# Nanobody substitutions against a DUF559 domain-containing protein

The target is a DUF559 domain-containing protein from Pseudomonadota, possibly a single domain of it.

Target sequence: MRHPHRERARRLRREQTPAEARLWARLRGRKLHGAKFRRQVPVGPFIADFLCKDLSLVIEADGGQHGDQEDYDARRTAWLEAEGFQVLRFWNHDVLTEIDTVMEVIGAAVHYAQLARLES

Starting nanobody, numbered sequentially along the chain: QVQLQESGGGLVQAGGSLRLSCTTSGFNFLLLSGSWFRQAPGEEREFVGRILLVGGRTRYADSVKGRFTISRDNAKNTFYLQMNSLKTEDTAVYYCAAEVALRYEEYWGQGTQVTVSS

The predicted pose of the binder on its target:
Amino acid sequence: MRHPHRERARRLRREQTPAEARLWARLRGRKLHGAKFRRQVPVGPFIADFLCKDLSLVIEADGGQHGDQEDYDARRTAWLEAEGFQVLRFWNHDVLTEIDTVMEVIGAAVHYAQLARLES
Amino acid sequence: QVQLQESGGGLVQAGGSLRLSCTTSGFNFLLLSGSWFRQAPGEEREFVGRILLVGGRTRYADSVKGRFTISRDNAKNTFYLQMNSLKTEDTAVYYCAAEVALRYEEYWGQGTQVTVSS
């Protein structure tokens, strides 16, 4: 696999990035519509930045790397979706400069997923 | 169901400008990404550009880079296509499409005609 090094790097990461810290401050403690998010959650061969297990919702903050990152992200997303997860990915720059908008999008996704569960 | 309505098409002289609008309804706009496509008579539908959910990140076909700009106004539930420096080969029906992020569903508008005269 061309990208096992990226998951290995994720697993070795000791500190969250500034973007991850900004997101966590807004997600922790069930602050967003009562949804419980956890950080750095192993999901199969991948580590999810943030996961709400009850809603099968993954939130990712990404550095916007060049080259092979789009292929890796596409394969990662496809795998997670095949396993029943839904993935929202935000660039670190957007998280740091547009956090309120990012949180509105995540909140809409949480609310939509909660409504879908009530209908089942 | 997501509904899309394009507007702003018409007749314009080469070198001129038009702005197309794609107004959405029936779903939370914050969960929609938007794309523009075009189709000239006898041709297959061609990708023009895309705008993502956050940050205004856009991608364009080579044939329109530097001339066309996509934007979104979340308050108006609308995607825009600003077309500058228009050429006769830009003549086509322009379609707006939206992709629902969490359901991975794609919805299409009815199209709006753009005609560029020499």

All structures and outcomes here are computed predictions, not measurements.

## Step 1: Tyr104→Phe

What happens when Tyr104, in the binder's CDR3 loop, loses its hydroxyl to become phenylalanine?

Predicted affinity falls, so the starting design remains the baseline, the best design so far. Neither version is placed reliably on the target, which leaves no contacts to explain the result. The hydroxyl may be useful as a hydrogen-bonding group.

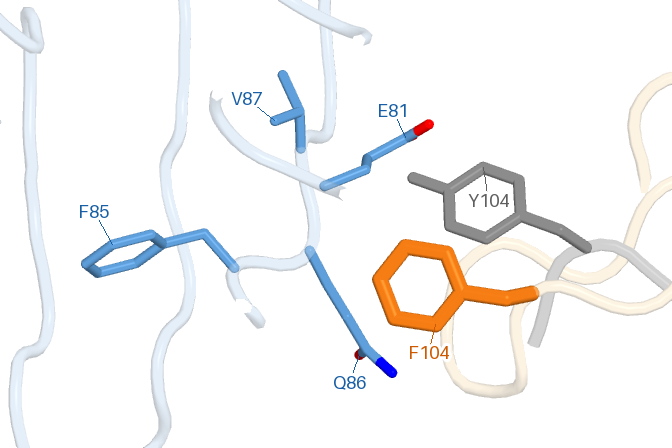
Tyr104→Phe is shown near target Glu81, Phe85 and Gln86, with the old side chain gray, the new one orange and target residues blue. These views use one predicted model apiece and draw its polar contacts as dashes; the description keeps to bonds found in a majority of the models.

## Step 2: Asn28→Phe and Leu52→Asp

How does the binder fare with phenylalanine for Asn28 in CDR1 and aspartate for Leu52 in CDR2?

It comes out far ahead in the prediction, and both substitutions enter the baseline. A binder with no reliable placement now has a defined one. Its Phe28 rests against target His111 and Tyr112, helix residues whose rings suit an aromatic partner, while its Asp52 only grazes target Trp91. The contacts suggest a larger role for Phe28, but this step cannot separate the two.

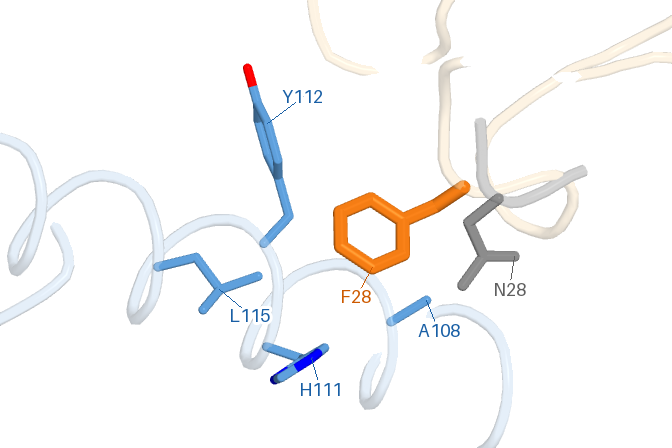
Asn28→Phe is shown with target Ala108, His111, Tyr112 and Leu115.

## Step 3: Phe28→Val and Leu53→Gln

What follows from putting valine at binder position 28 and glutamine in place of Leu53 in CDR2?

Predicted affinity falls sharply, and the baseline stands. Before the change, Phe28 lies against target His111 and Tyr112, and Leu53 brushes target Leu88 and Val105. Afterward, the binder has no dependable pose. Valine may be too short to reach the rings, and polar glutamine may suit the greasy patch poorly. Either or both could be responsible.

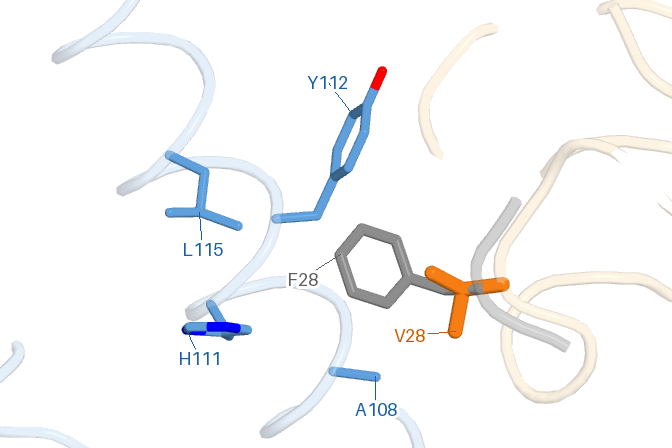
Phe28→Val is shown beside target His111 and Tyr112.

## Step 4: Gly56→Thr

What does a threonine do in place of Gly56 in the binder's CDR2?

Predicted affinity rises, and Thr56 is carried forward. Glycine has no consistent contact with the target, whereas threonine hydrogen-bonds to target Asp94 and sits against target Glu98. A short side chain with a hydroxyl can donate a hydrogen bond to a carboxylate, which probably explains its fit at this acidic spot.

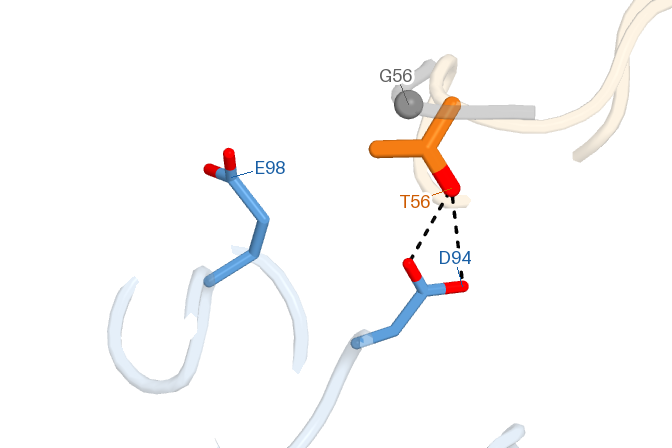
Gly56→Thr is shown with target Asp94 and Glu98.

## Step 5: Phe28→Asn

With Asp52 and Thr56 in place, what happens if binder position 28 returns to asparagine?

The variant comes out far behind in the prediction, so Phe28 stays. In the baseline its ring touches target His111, Tyr112 and Leu115, and with the small polar amide the binder loses its reliable placement. This isolates position 28: Asp52 and Thr56 are not enough to hold the modelled pose, and the ring appears to act as an anchor.

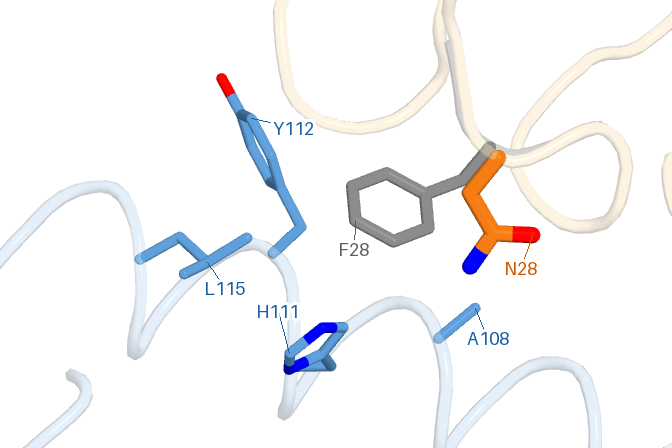
Phe28→Asn is laid onto the earlier design's pose, near target His111, Tyr112 and Leu115.

## Step 6: Leu31→Trp

How does tryptophan compare with Leu31 in the binder's CDR1?

Predicted affinity falls steeply, and leucine is kept. Leu31 fits against target Ala108, Ala109 and Tyr112, while the tryptophan variant cannot be placed with confidence. Alanines let a partner come close to the helix backbone, so a bulky indole may have no room without pushing the loop away.

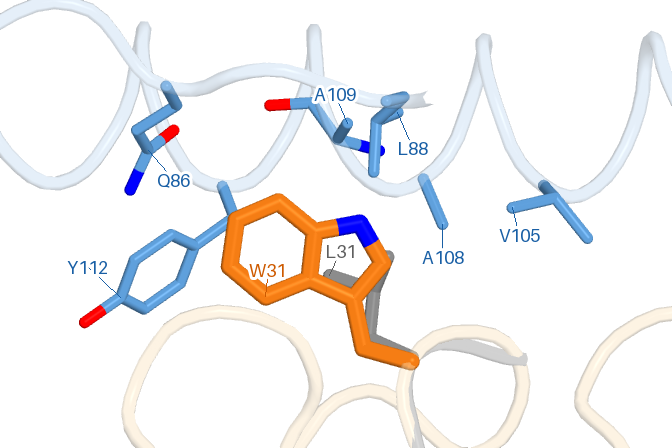
Leu31→Trp is shown among target Leu88, Ala108, Ala109 and Tyr112.

## Step 7: Asp52→His and Arg57→Phe

What is the effect of exchanging two charged residues in the binder's CDR2, Asp52 for histidine and Arg57 for phenylalanine?

The pair lands far behind in the prediction, and neither is adopted. Asp52 sits near the like charge of target Asp94, and His52 makes no lasting contact. Phe57 lies on target Trp91 as arginine does, and binder Leu102 gains contact with target Tyr112. Removing an apparent repulsion might be expected to help, so these contacts do not explain the loss.

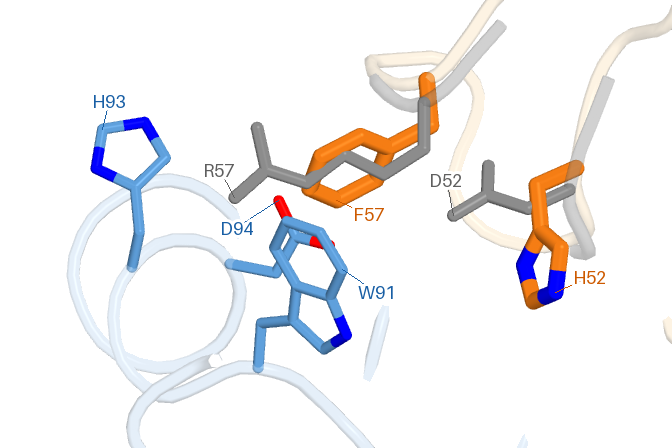
Arg57→Phe and Asp52→His are shown with target Trp91, His93 and Asp94.

## Step 8: Leu31→Trp and Leu53→Phe

What if two binder leucines turn aromatic together, with tryptophan at 31 and phenylalanine at 53?

Predicted affinity falls a long way, leaving the baseline unchanged. Leu31 meets target Ala108, Ala109 and Tyr112, and Leu53 meets target Val105, but the variant has no trustworthy pose. Since Trp31 alone does similar damage in step 6, this result says little about Phe53.

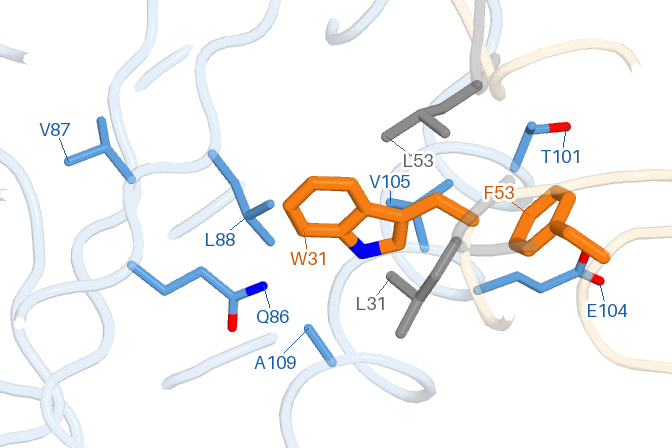
Leu31→Trp and Leu53→Phe are shown near target Leu88, Val105 and Ala109.

## Step 9: Leu53→Trp

How does the binder respond when its only substitution is tryptophan for Leu53?

It comes out far behind in the prediction, and Leu53 remains. Tryptophan keeps leucine's contact with target Val105 and also reaches target Leu88. Elsewhere, binder Leu102 gains target Tyr112, but binder Val54 loses target Glu98. The large ring may shift CDR2 out of its preferred fit, so touching more of the target need not mean a better design.

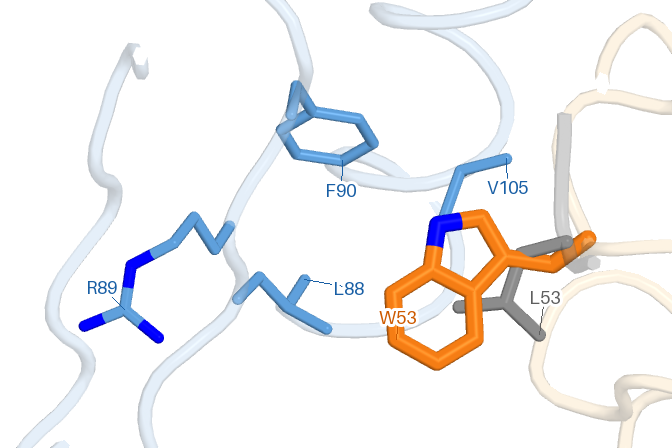
Leu53→Trp is shown with target Leu88, Phe90 and Val105.

## Step 10: Phe28→Tyr

What comes of adding a hydroxyl to the binder's Phe28, making it tyrosine?

Predicted affinity rises, and Tyr28 joins the baseline. The ring still lies against target His111 and Tyr112, now touches Ala108 rather than Leu115 on that helix, and gains a hydrogen bond to His111. Binder Leu31 gives up its contact with target Tyr112. The likely benefit is a polar bond to histidine added without sacrificing aromatic packing.

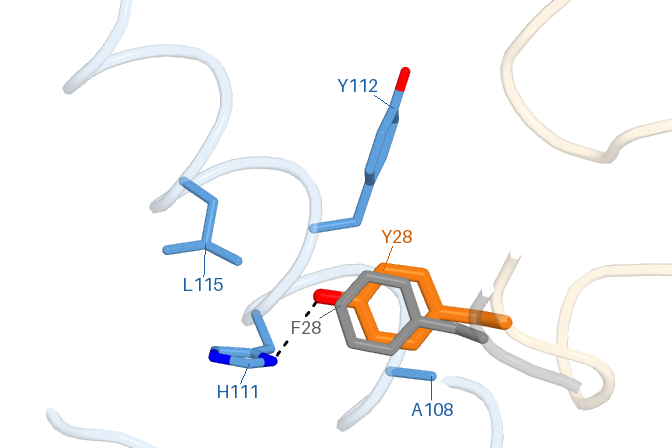
Phe28→Tyr is shown beside target Ala108, His111, Tyr112 and Leu115.

## Step 11: Val54→Ala and Thr56→Lys

Where does the binder stand with alanine for Val54 and lysine for Thr56, both in CDR2?

It falls far behind in the prediction, and both substitutions are dropped. Val54 nestles among target Phe90, Asp94, Glu98 and Thr101, and Thr56 hydrogen-bonds to target Asp94. The variant has no reliable placement. Alanine probably leaves a gap, and lysine, despite its complementary charge, may not reproduce threonine's close fit. Their effects cannot be separated here.

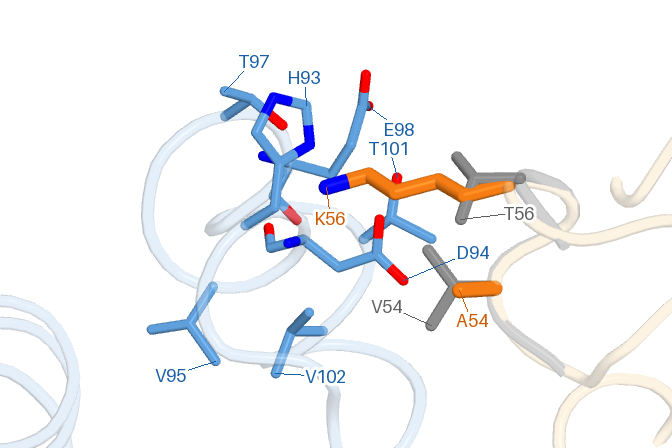
Val54→Ala and Thr56→Lys are laid onto the earlier design's pose, near target Asp94, Glu98 and Thr101.

## Step 12: Arg57→Leu

What happens when leucine replaces Arg57 in the binder's CDR2?

Predicted affinity falls heavily, so arginine stays. Both side chains lie against target Trp91, and the contacts alone do not account for the difference. Arginine's positive charge may favor the indole ring or ease the repulsion between binder Asp52 and target Asp94. Either idea would also fit the result with uncharged Phe57 in step 7.

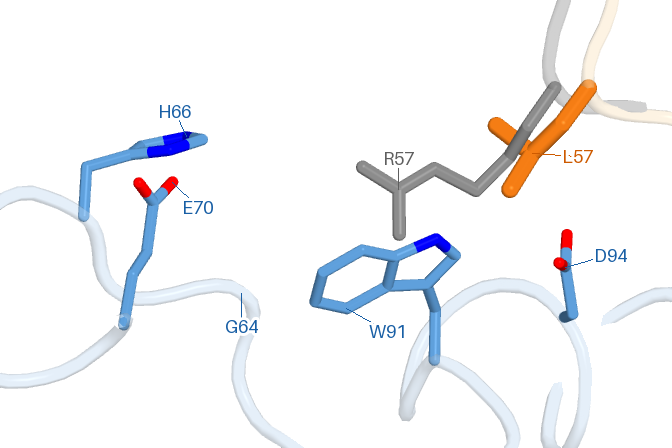
Arg57→Leu is shown with target His66, Glu70, Trp91 and Asp94.

## Step 13: Tyr28→Arg and Ala101→Arg

How do arginines fare in place of the binder's Tyr28 in CDR1 and Ala101 in CDR3?

The variant comes out far behind in the prediction and is set aside. Tyr28 supplies ring packing and a hydrogen bond to target His111, while Ala101 just skims target Leu88. With the arginines, no dependable pose emerges. Losing the aromatic anchor could be enough, though a long charged side chain beside that hydrophobic leucine may also hurt.

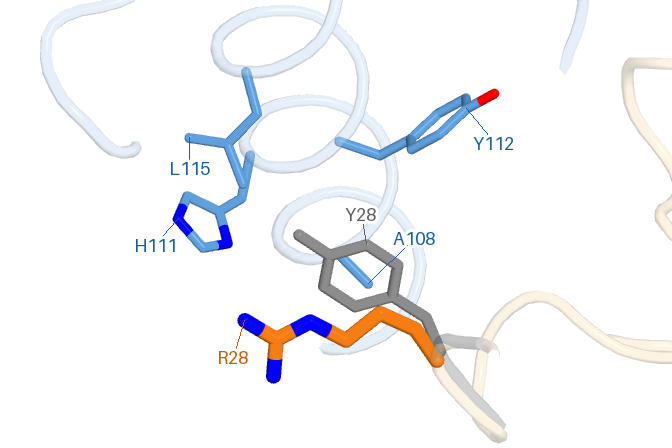
Tyr28→Arg is laid onto the earlier design's pose, beside target His111 and Tyr112.

## Step 14: Val54→Asn

What does asparagine, similar in size but polar, do in place of binder Val54?

Predicted affinity falls sharply, and the baseline keeps valine. Val54 touches target Phe90, Asp94, Glu98 and Thr101, whereas Asn54 finds no steady partner and the binder adopts a different pose. Despite the acidic residues, this spot seems to favor a nonpolar group, which can lie against the phenyl ring and the carbon portions of its neighbors.

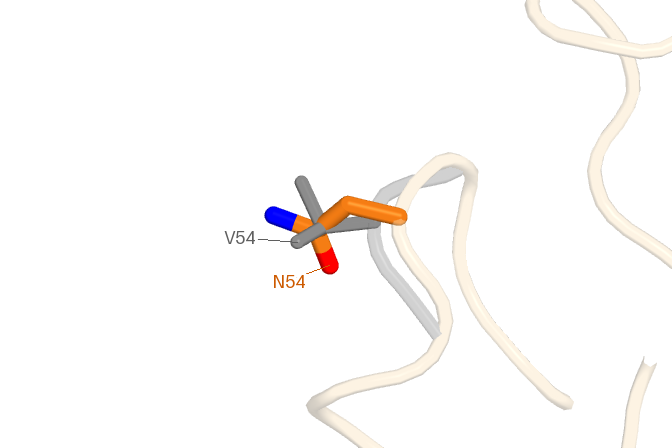
Val54→Asn is shown with the old binder laid onto the new pose and no target residue close enough to draw.

## Step 15: Tyr28→Leu and Thr56→Lys

What results from pairing leucine at binder position 28 with lysine at 56?

The design comes out behind in the prediction, so Tyr28 and Thr56 remain. Leu28 only brushes target Ala108 and Tyr112 and lacks tyrosine's bond to His111. Lys56 still touches target Glu98 but loses threonine's bond to Asp94. Binder Arg57 gains a salt bridge to that aspartate, binder Leu31 regains target Tyr112, and binder Val54 loses target Thr101.

The lost packing and hydrogen bonds apparently outweigh the gains, although neither substitution is isolated. Because a pose survives with Lys56 here, Ala54 probably contributes to the larger loss in step 11.

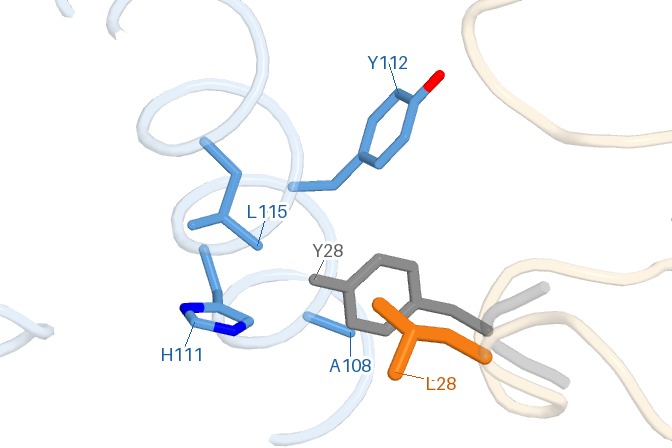
Tyr28→Leu is shown with target Ala108, His111 and Tyr112.

## Step 16: Leu102→Ile

How does the isomer isoleucine compare with Leu102 in the binder's CDR3?

Predicted affinity is about unchanged, and the baseline retains leucine. Both residues touch target Gln86, Leu88 and Tyr112. Isoleucine lacks leucine's contact with target Ala109 and its backbone hydrogen bond to Gln86, which suggests that the shared hydrophobic coverage matters more than those details.

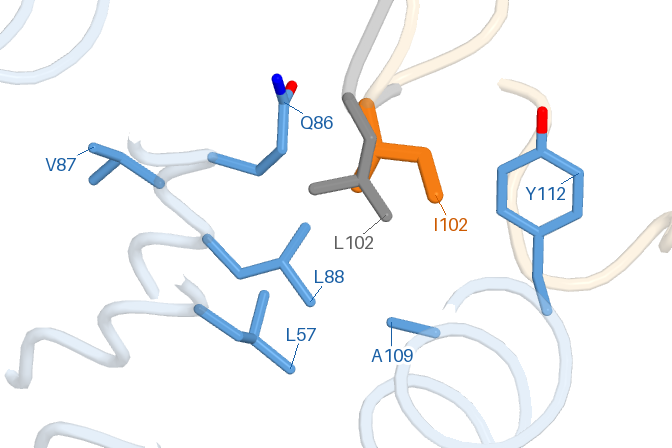
Leu102→Ile is shown among target Gln86, Leu88, Ala109 and Tyr112.

## Step 17: Tyr28→Trp

What happens when the binder's Tyr28 becomes the larger aromatic tryptophan?

Predicted affinity falls steeply, and tyrosine stays. Tyr28 fits against target Ala108, His111 and Tyr112 and hydrogen-bonds to the histidine, but the tryptophan variant cannot be placed reliably. Being aromatic is evidently not sufficient. The fused rings may be too wide, and they cannot put a polar group where tyrosine holds its hydroxyl.

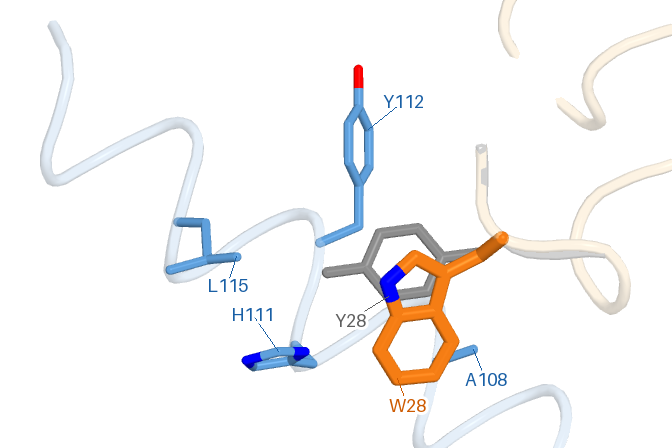
Tyr28→Trp is laid onto the earlier design's pose, near target Ala108, His111 and Tyr112.

## Step 18: Leu53→Ala and Leu102→Ile

What is the outcome of combining alanine at binder position 53 with isoleucine at 102?

The combination comes out far behind in the prediction and is not kept. Ala53 scarcely reaches leucine's partner, target Val105, while Ile102 makes the same contacts as in step 16. Binder Leu30 also loses target Ala108, and binder Val54 loses target Glu98 and Thr101. As Ile102 alone makes little difference, Ala53 is the likely cause, perhaps because leucine helps seat both CDR1 and CDR2.

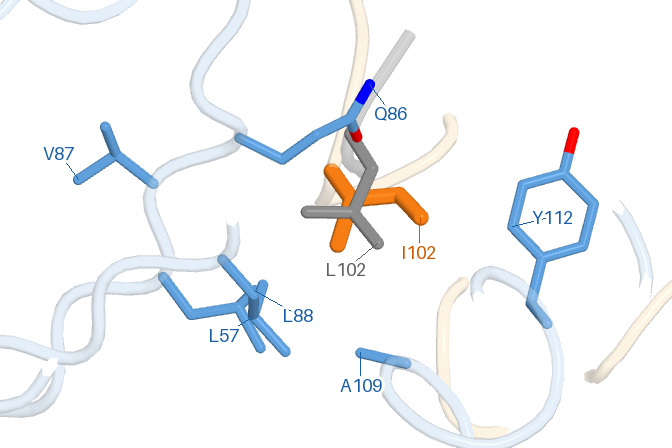
Leu102→Ile is shown beside target Gln86, Leu88 and Tyr112.

## The design with Asn28→Tyr, Leu52→Asp and Gly56→Thr

The best design overall is the baseline from step 10. It comes out far ahead of the start in the prediction and has a confidently modelled interface.

Final sequence: QVQLQESGGGLVQAGGSLRLSCTTSGFYFLLLSGSWFRQAPGEEREFVGRIDLVGTRTRYADSVKGRFTISRDNAKNTFYLQMNSLKTEDTAVYYCAAEVALRYEEYWGQGTQVTVSS

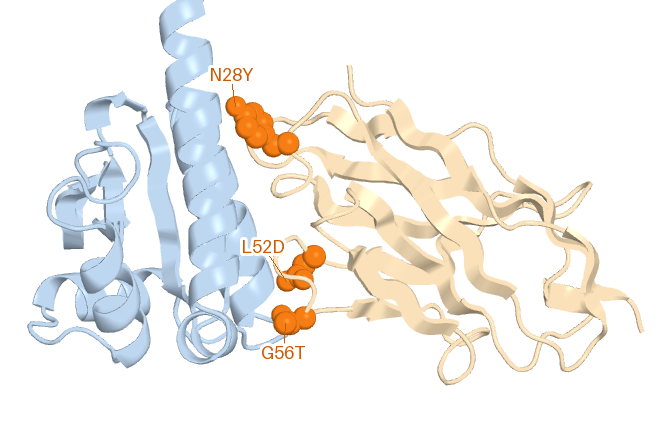
The whole final complex is shown with the target pale blue, the binder pale orange and the side chains that differ from the start as orange spheres.

## What this target wants from a binder

In CDR1, the predictions favor a single aromatic ring at binder position 28, against target His111 and Tyr112. Tyrosine does best, followed by phenylalanine. Asparagine and tryptophan fall far behind, and paired substitutions containing valine, leucine or arginine also lose. Binder Phe27, Leu30 and Leu31 cover more of the same helix, and tryptophan is disfavored at 31.

In CDR2, they favor medium-sized nonpolar side chains, Leu53 on target Val105 and Val54 beside target Phe90, along with Thr56 bonding to target Asp94 and Arg57 on target Trp91. Binder Asp52 is never tested alone and lies near a like charge, so its value remains uncertain.

In CDR3, leucine or isoleucine serves at 102, over target Leu88 and Tyr112. Binder Tyr104 hydrogen-bonds to target Glu81 in the final model, which may explain the preference for its hydroxyl.

Overall, the predictions favor snug hydrophobic packing with well-placed hydroxyls. They argue against tryptophan at binder positions 28, 31 and 53, and against shrinking Leu53, making Val54 polar or trading Arg57 for a hydrophobic residue.